User: The target is a thioredoxin domain-containing protein from Chitinophagia: MKYLFAALLSFLFIAPINAQTTGDPSAPYLKDNKIPPFSITSVDGKEITNKQMPKYAFTCIIIFSPDCPHCEKEASDINKYAEKFKNVLFIWDSYRDMESIKKFAVKYNLVDKPNVIIGRDPNFTLPTFYRPRMTPFVALYQKGVLLKVYEQGADVFELIKIIEGK
The starting design is an 82-residue minibinder: QENFDALQFELGLILAKIRQGQPPIPFSEDYYDEEQRQLLREMADLHRRFLAALASSDDPEAVRERFVPQAEAIYERMLRLQ

Computed backbone of the complex, before any changes:
Amino acid sequence: MKYLFAALLSFLFIAPINAQTTGDPSAPYLKDNKIPPFSITSVDGKEITNKQMPKYAFTCIIIFSPDCPHCEKEASDINKYAEKFKNVLFIWDSYRDMESIKKFAVKYNLVDKPNVIIGRDPNFTLPTFYRPRMTPFVALYQKGVLLKVYEQGADVFELIKIIEGK
Amino acid sequence: QENFDALQFELGLILAKIRQGQPPIPFSEDYYDEEQRQLLREMADLHRRFLAALASSDDPEAVRERFVPQAEAIYERMLRLQ
Repeated sequence: MKYLFAALLSFLFIAPINAQTTGDPSAPYLKDNKIPPFSITSVDGKEITNKQMPKYAFTCIIIFSPDCPHCEKEASDINKYAEKFKNVLFIWDSYRDMESIKKFAVKYNLVDKPNVIIGRDPNFTLPTFYRPRMTPFVALYQKGVLLKVYEQGADVFELIKIIEGK
Repeated sequence: QENFDALQFELGLILAKIRQGQPPIPFSEDYYDEEQRQLLREMADLHRRFLAALASSDDPEAVRERFVPQAEAIYERMLRLQ
């Protein structure tokens, strides 16, 4: 009788609660797997939209804050393995002030890279679409179709495995 | 690091909508504690009052000059709580 009663309690704990996400269930990206329209003021002062977006096999959108330790780790790891990411366009989007974004970009070697767009999103265009609850929020696309989202940062080795087709 | 990023994004989004003169985007309060909900409700109430003032005014820039600093003050107050 003890094991039967314990088994019922265990079944109640296991049932579909594990399907919950930590993100906002109303986030538009959950119903739209394409790269959204966006506008970023890059650290070099240029306005970058989808029309200026260079074509890469993968696009990795990263919503970040310059003073976020997990964002610094994400940038440090990507920079350490930069040779693995030559076929990836990185779009680093922040709502913060341009001075803080520039300091972050210099610190992590994100300036003047052909495969890196980093800048300010003053109108919250990407945060409106993704509704992030934590930074860094990472959205990985292949040929403009969403493959995966990391609501609390991406493991750099998992990213490498995906882009190498492993 | 917990839900502070989420609060900062939500208040920042509302501030941006006030600056643009645009209507609110719905959000769920379930993620936030009561102190955070009070900040969000204060900003959301300011946003509603801003839009009402904008709709009834012949001088939208004067309305922005009156409301945007108040929204900025709420945002700055949130930043100082951390």
How does it sit?

Expert: All structures and binding effects here are computed rather than measured. The binder lays its first helix across a site made mostly of target loops. Its Phe9 nestles among the target's Ile63, Tyr95, Pro127, Pro132 and Thr135, while its Leu13 rests on Phe124. Binder residues Asp5, Ala6, Gln8 and Glu10 add polar contacts, and Tyr31 leans on the target's Arg133 from a loop.

User: What does E2W/Q8E/E10K do to the binder?

Expert: Glu2 grazes the target's Arg133 and Met134, Gln8 packs against and hydrogen-bonds to Tyr95, and Glu10 forms a salt bridge with Arg131. The modelled interaction gets weaker, and no reliable pose emerges. Lysine facing Arg131 could turn attraction into repulsion, but the three changes cannot be separated.

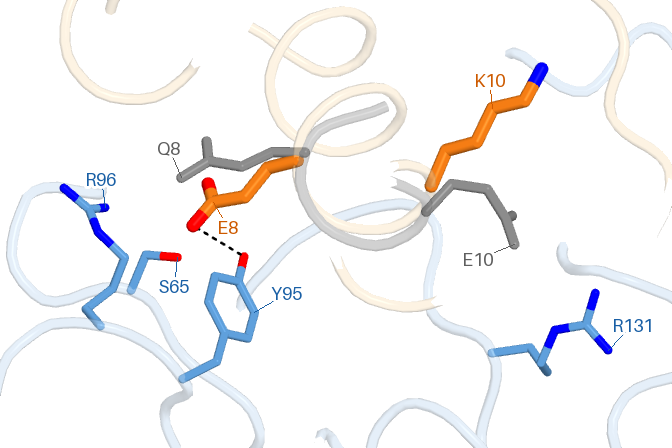
Q8E and E10K near the target's Tyr95 and Arg131, with old side chains gray, new ones orange and target residues blue. The close-ups each come from a single predicted structure, whose polar contacts are dashed; a bond that most other predictions lack is treated as absent in the text.

User: What about D5E?

Expert: Asp5 lies against the target's Met134 and hydrogen-bonds to Thr135, including its backbone. Computed binding goes up, making this variant the incumbent. Glu5 keeps those contacts and also packs against Thr135, so its extra methylene probably gives a more comfortable reach. Elsewhere, the binder's Pro26 gains a backbone hydrogen bond to Arg131, and its Gln8 stops packing on Tyr95.

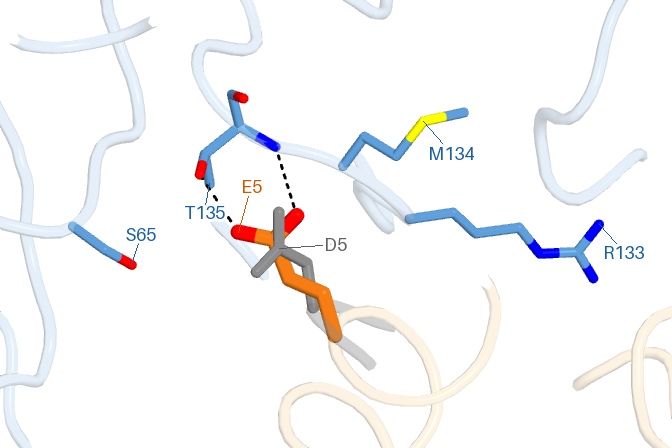
D5E beside the target's Met134 and Thr135.

User: And F27E on top of that?

Expert: Phe27, in a binder loop, only brushes the target's Asp24, Ser26 and Arg131. The change is expected to hurt badly, and the binder's placement becomes uncertain. A new carboxylate may repel Asp24, and the lost ring may have supported the loop.

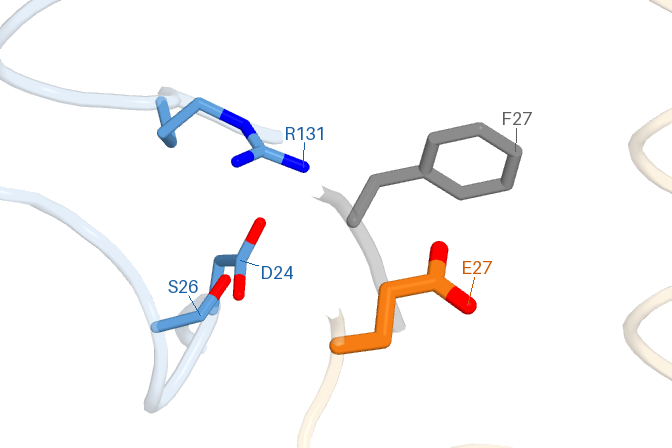
F27E near the target's Asp24, Ser26 and Arg131.

User: How does E5N fare?

Expert: Glu5 sits against the target's Met134 and hydrogen-bonds to Thr135. With asparagine, computed binding falls and no pose can be trusted. The amide is shorter and neutral, and probably accepts hydrogen bonds less strongly than a carboxylate.

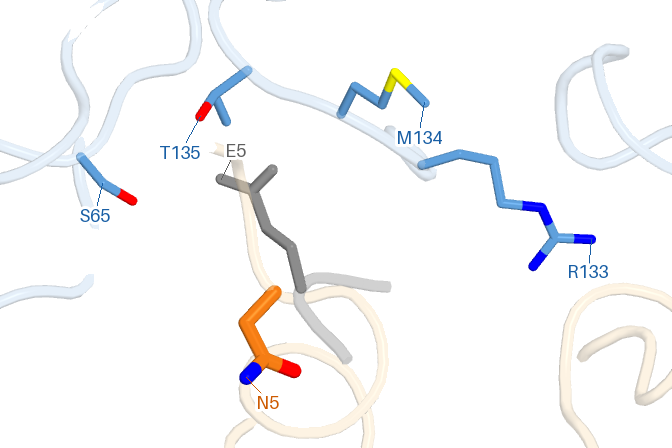
E5N beside the target's Met134 and Thr135.

User: What happens with E5H/Q8H/I25N?

Expert: Glu5 and Gln8 hydrogen-bond to the target's Thr135 and Tyr95 respectively, and Ile25 rests on Thr128. The modelled interaction gets much weaker, with no settled arrangement. Histidine rings may fit those hydrogen bonds poorly, though the blame could lie with any of the changes.

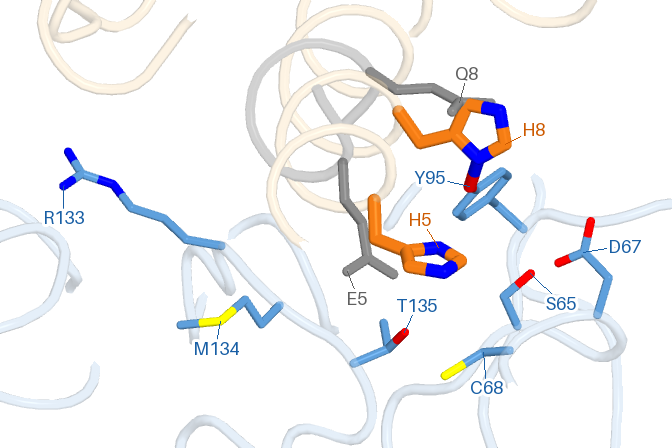
E5H and Q8H near the target's Tyr95, Met134 and Thr135.

User: What about E2P?

Expert: In the incumbent, Glu2 just skims the target's Arg133. Proline is expected to hurt, and leaves the pose in doubt. So faint a contact does not explain that, although proline may alter how the helix begins.

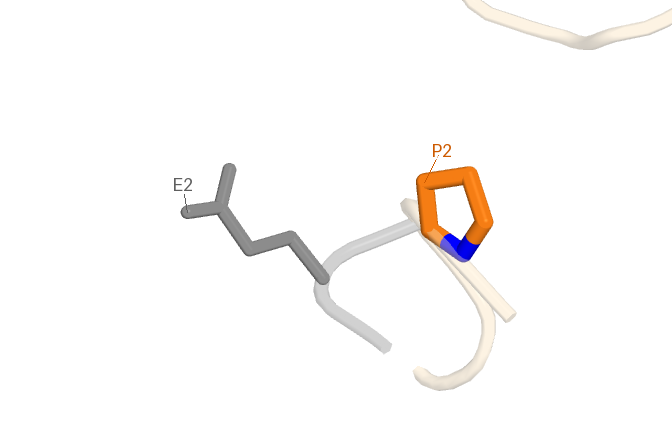
E2P laid onto the incumbent's pose, with no target residue close enough to draw.

User: And F9H?

Expert: Phe9 fills the patch formed by the target's Ile63, Tyr95, Pro127, Pro132 and Thr135. Computed binding drops sharply, and the complex has no dependable structure. Histidine is also aromatic, but it is smaller and more polar, and these largely nonpolar surroundings probably repay little of the cost of stripping water from it.

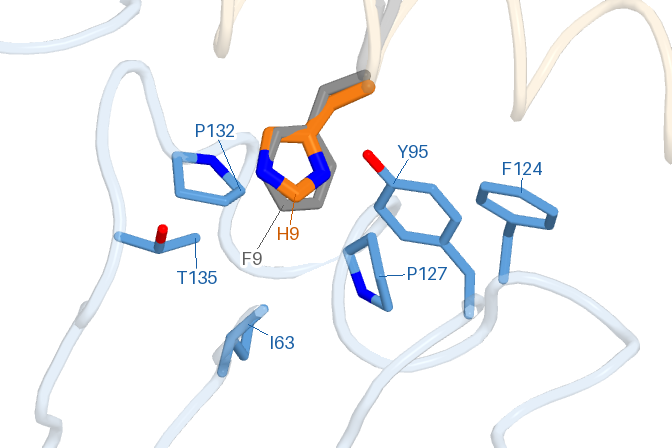
F9H among the target's Ile63, Tyr95, Pro127, Pro132 and Thr135.

User: What does E5D/G12W/L13W do?

Expert: Glu5 holds the target's Met134 and Thr135, Gly12 lightly touches Phe124, and Leu13 packs against Phe124 and Thr128. Together the changes are expected to hurt greatly, and no convincing pose appears. Returning to aspartate undoes an earlier gain, and two adjacent tryptophans may crowd the interface, but neither is tested alone.

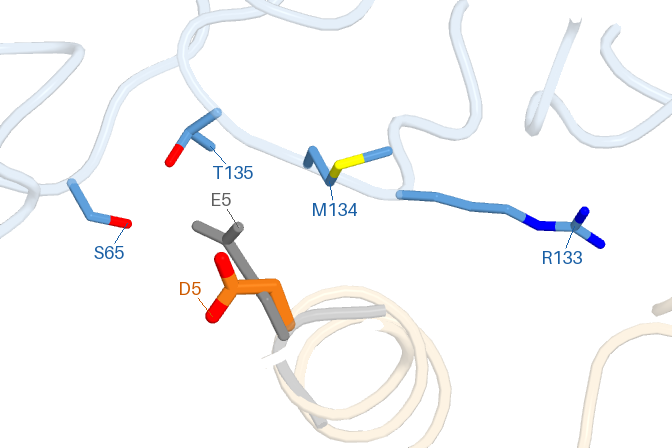
E5D laid onto the incumbent's pose, near the target's Met134 and Thr135.

User: How about A6E/L13S/I25Q?

Expert: Ala6 lies against the target's Arg133, Leu13 covers Phe124 and Thr128, and Ile25 also meets Thr128. The modelled interaction becomes far weaker, leaving it unclear where the binder sits. All three swap nonpolar side chains for polar ones, so lost hydrophobic packing is a plausible shared cause.

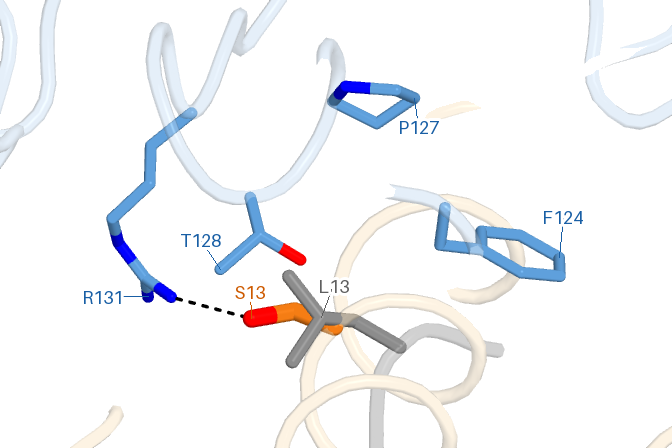
L13S near the target's Phe124, Pro127, Thr128 and Arg131.

User: What does F27N do?

Expert: Phe27 has only glancing contact with the target's Asp24, Ser26 and Arg131. Computed binding goes down, though less than with glutamate. Asn27 still grazes Ser26 and Arg131, and the binder's Gln8 packs against Tyr95 again. These contacts explain little, but both replacements are polar, suggesting that the loop prefers a hydrophobic residue here.

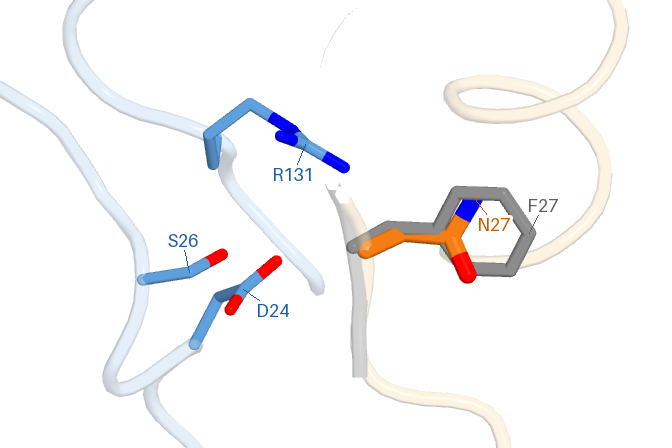
F27N near the target's Asp24, Ser26 and Arg131.

User: And E5S?

Expert: Glu5 reaches across the target's Met134 to hydrogen-bond with Thr135. Serine makes the modelled interaction much weaker, and no credible pose is found. Shorter even than asparagine and also uncharged, it probably cannot span the gap.

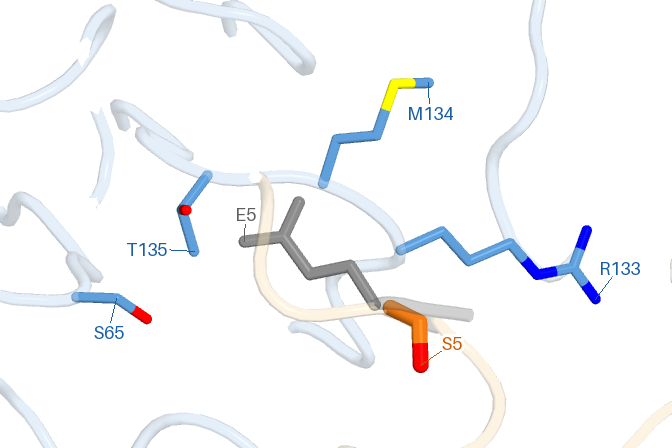
E5S laid onto the incumbent's pose, near the target's Met134 and Thr135.

User: What about L13I?

Expert: Leu13 rests on the target's Phe124 and Thr128. Computed binding rises substantially, and this variant becomes the incumbent. Ile13 keeps both partners and adds Pro127 and Arg131, while the binder's Phe9 now packs on Phe124 as well. The two side chains are the same size, so the likely reason is shape: branching closer to the backbone seems to fit this surface more snugly.

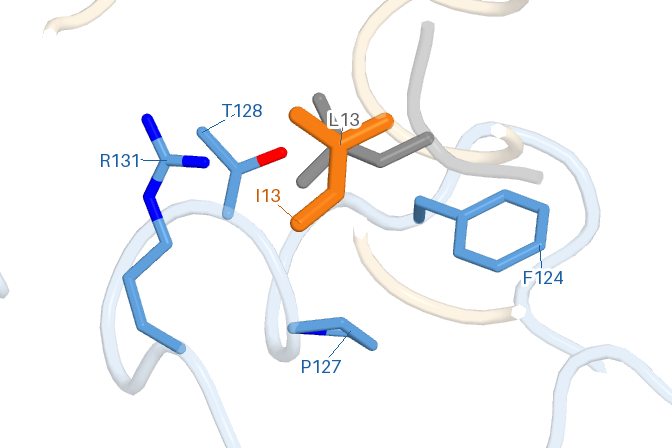
L13I against the target's Phe124, Pro127, Thr128 and Arg131.

User: How does E2R compare?

Expert: Glu2 sits at the fringe of the target's Arg133 and Met134. Computed binding is essentially unchanged, so the incumbent stays. Arg2 makes no lasting contact with the target, which suggests that charge matters little here.

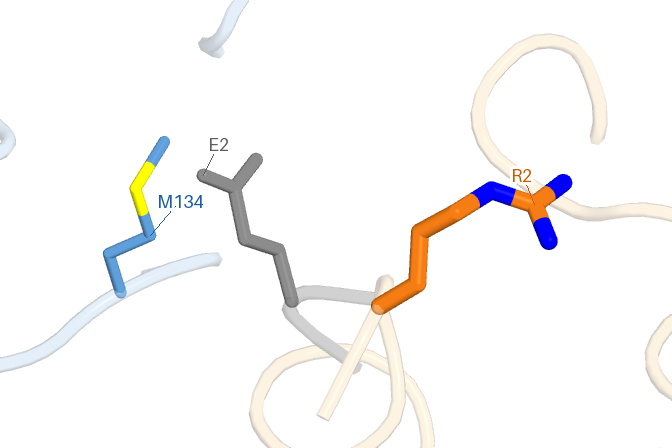
E2R near the target's Met134.

User: What happens with Q20N/I25D/L51M?

Expert: Gln20 grazes the target's Asn123, Ile25 packs against Thr128, and Leu51, in the second helix, has no consistent target contact. The combination is expected to help, and takes over as the incumbent. Asn20 hydrogen-bonds to Asn123, and Asp25 moves to Arg131, packing against it and forming a salt bridge. Met51 stays off the interface, while the binder's Ala16 loses its packing on Phe124. The new polar contacts are plausible causes, but no single change can be credited.

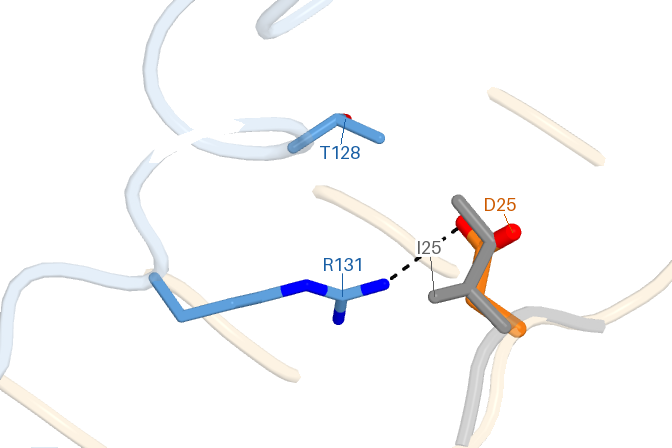
I25D near the target's Thr128 and Arg131.

User: And F27I?

Expert: Phe27 sits lightly against the target's Asp24, Ser26 and Arg131. The modelled interaction stays about the same, and the incumbent keeps its place. Ile27 brushes the same residues. Given the glutamate and asparagine results, hydrophobic character seems to matter more here than an aromatic ring.

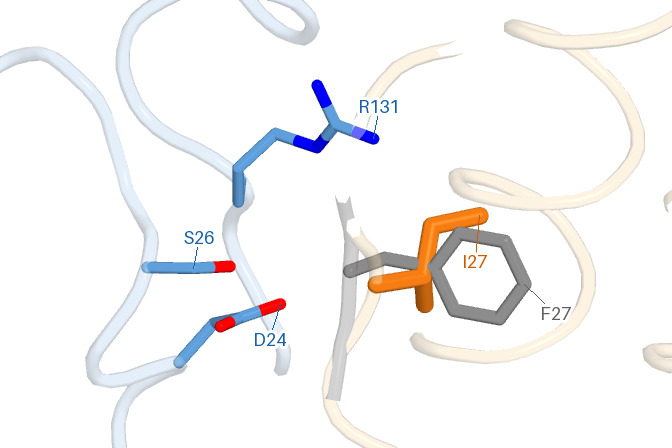
F27I near the target's Asp24, Ser26 and Arg131.

User: Which design comes out best overall?

Expert: The one carrying D5E/L13I/Q20N/I25D/L51M: QENFEALQFELGIILAKIRNGQPPDPFSEDYYDEEQRQLLREMADLHRRFMAALASSDDPEAVRERFVPQAEAIYERMLRLQ
Its predicted binding is far stronger than the starting design's, and its interface is modelled with confidence.

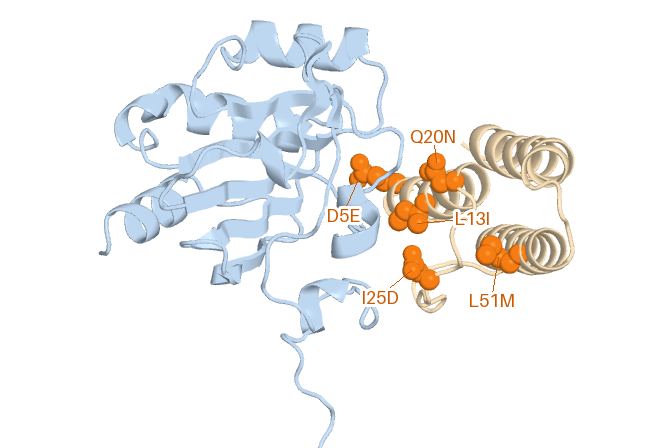
The final complex, with the target pale blue, the binder pale orange and side chains that differ from the start as orange spheres.

User: So what does this target want from a binder?

Expert: The predictions favor a hydrophobic core on the first helix: phenylalanine at binder position 9, against the target's Ile63, Tyr95, Phe124, Pro127, Pro132 and Thr135, and isoleucine at 13, against Phe124, Pro127, Thr128 and Arg131. At position 5 they favor glutamate, whose carboxylate reaches Thr135.

Around that core, the best model pairs the binder's Glu10 and Asp25 with Arg131, though Glu10 also lies near the like-charged Asp24 of the target. The binder's Gln8 and Asn20 hydrogen-bond to Tyr95 and Asn123, and its Ala6 and Tyr31 pack on Arg133. None of these is tested in isolation. In the binder's loop, Pro26 and Ser28 make backbone hydrogen bonds to the target's Ser26 and Asp24, and position 27 does best with phenylalanine or isoleucine.

The predictions argue against short, neutral side chains at position 5, histidine at 9, polar residues at 27 and proline at 2. Very bulky residues at 12 and 13, or serine at 13, also look risky, though that evidence comes only from combined changes.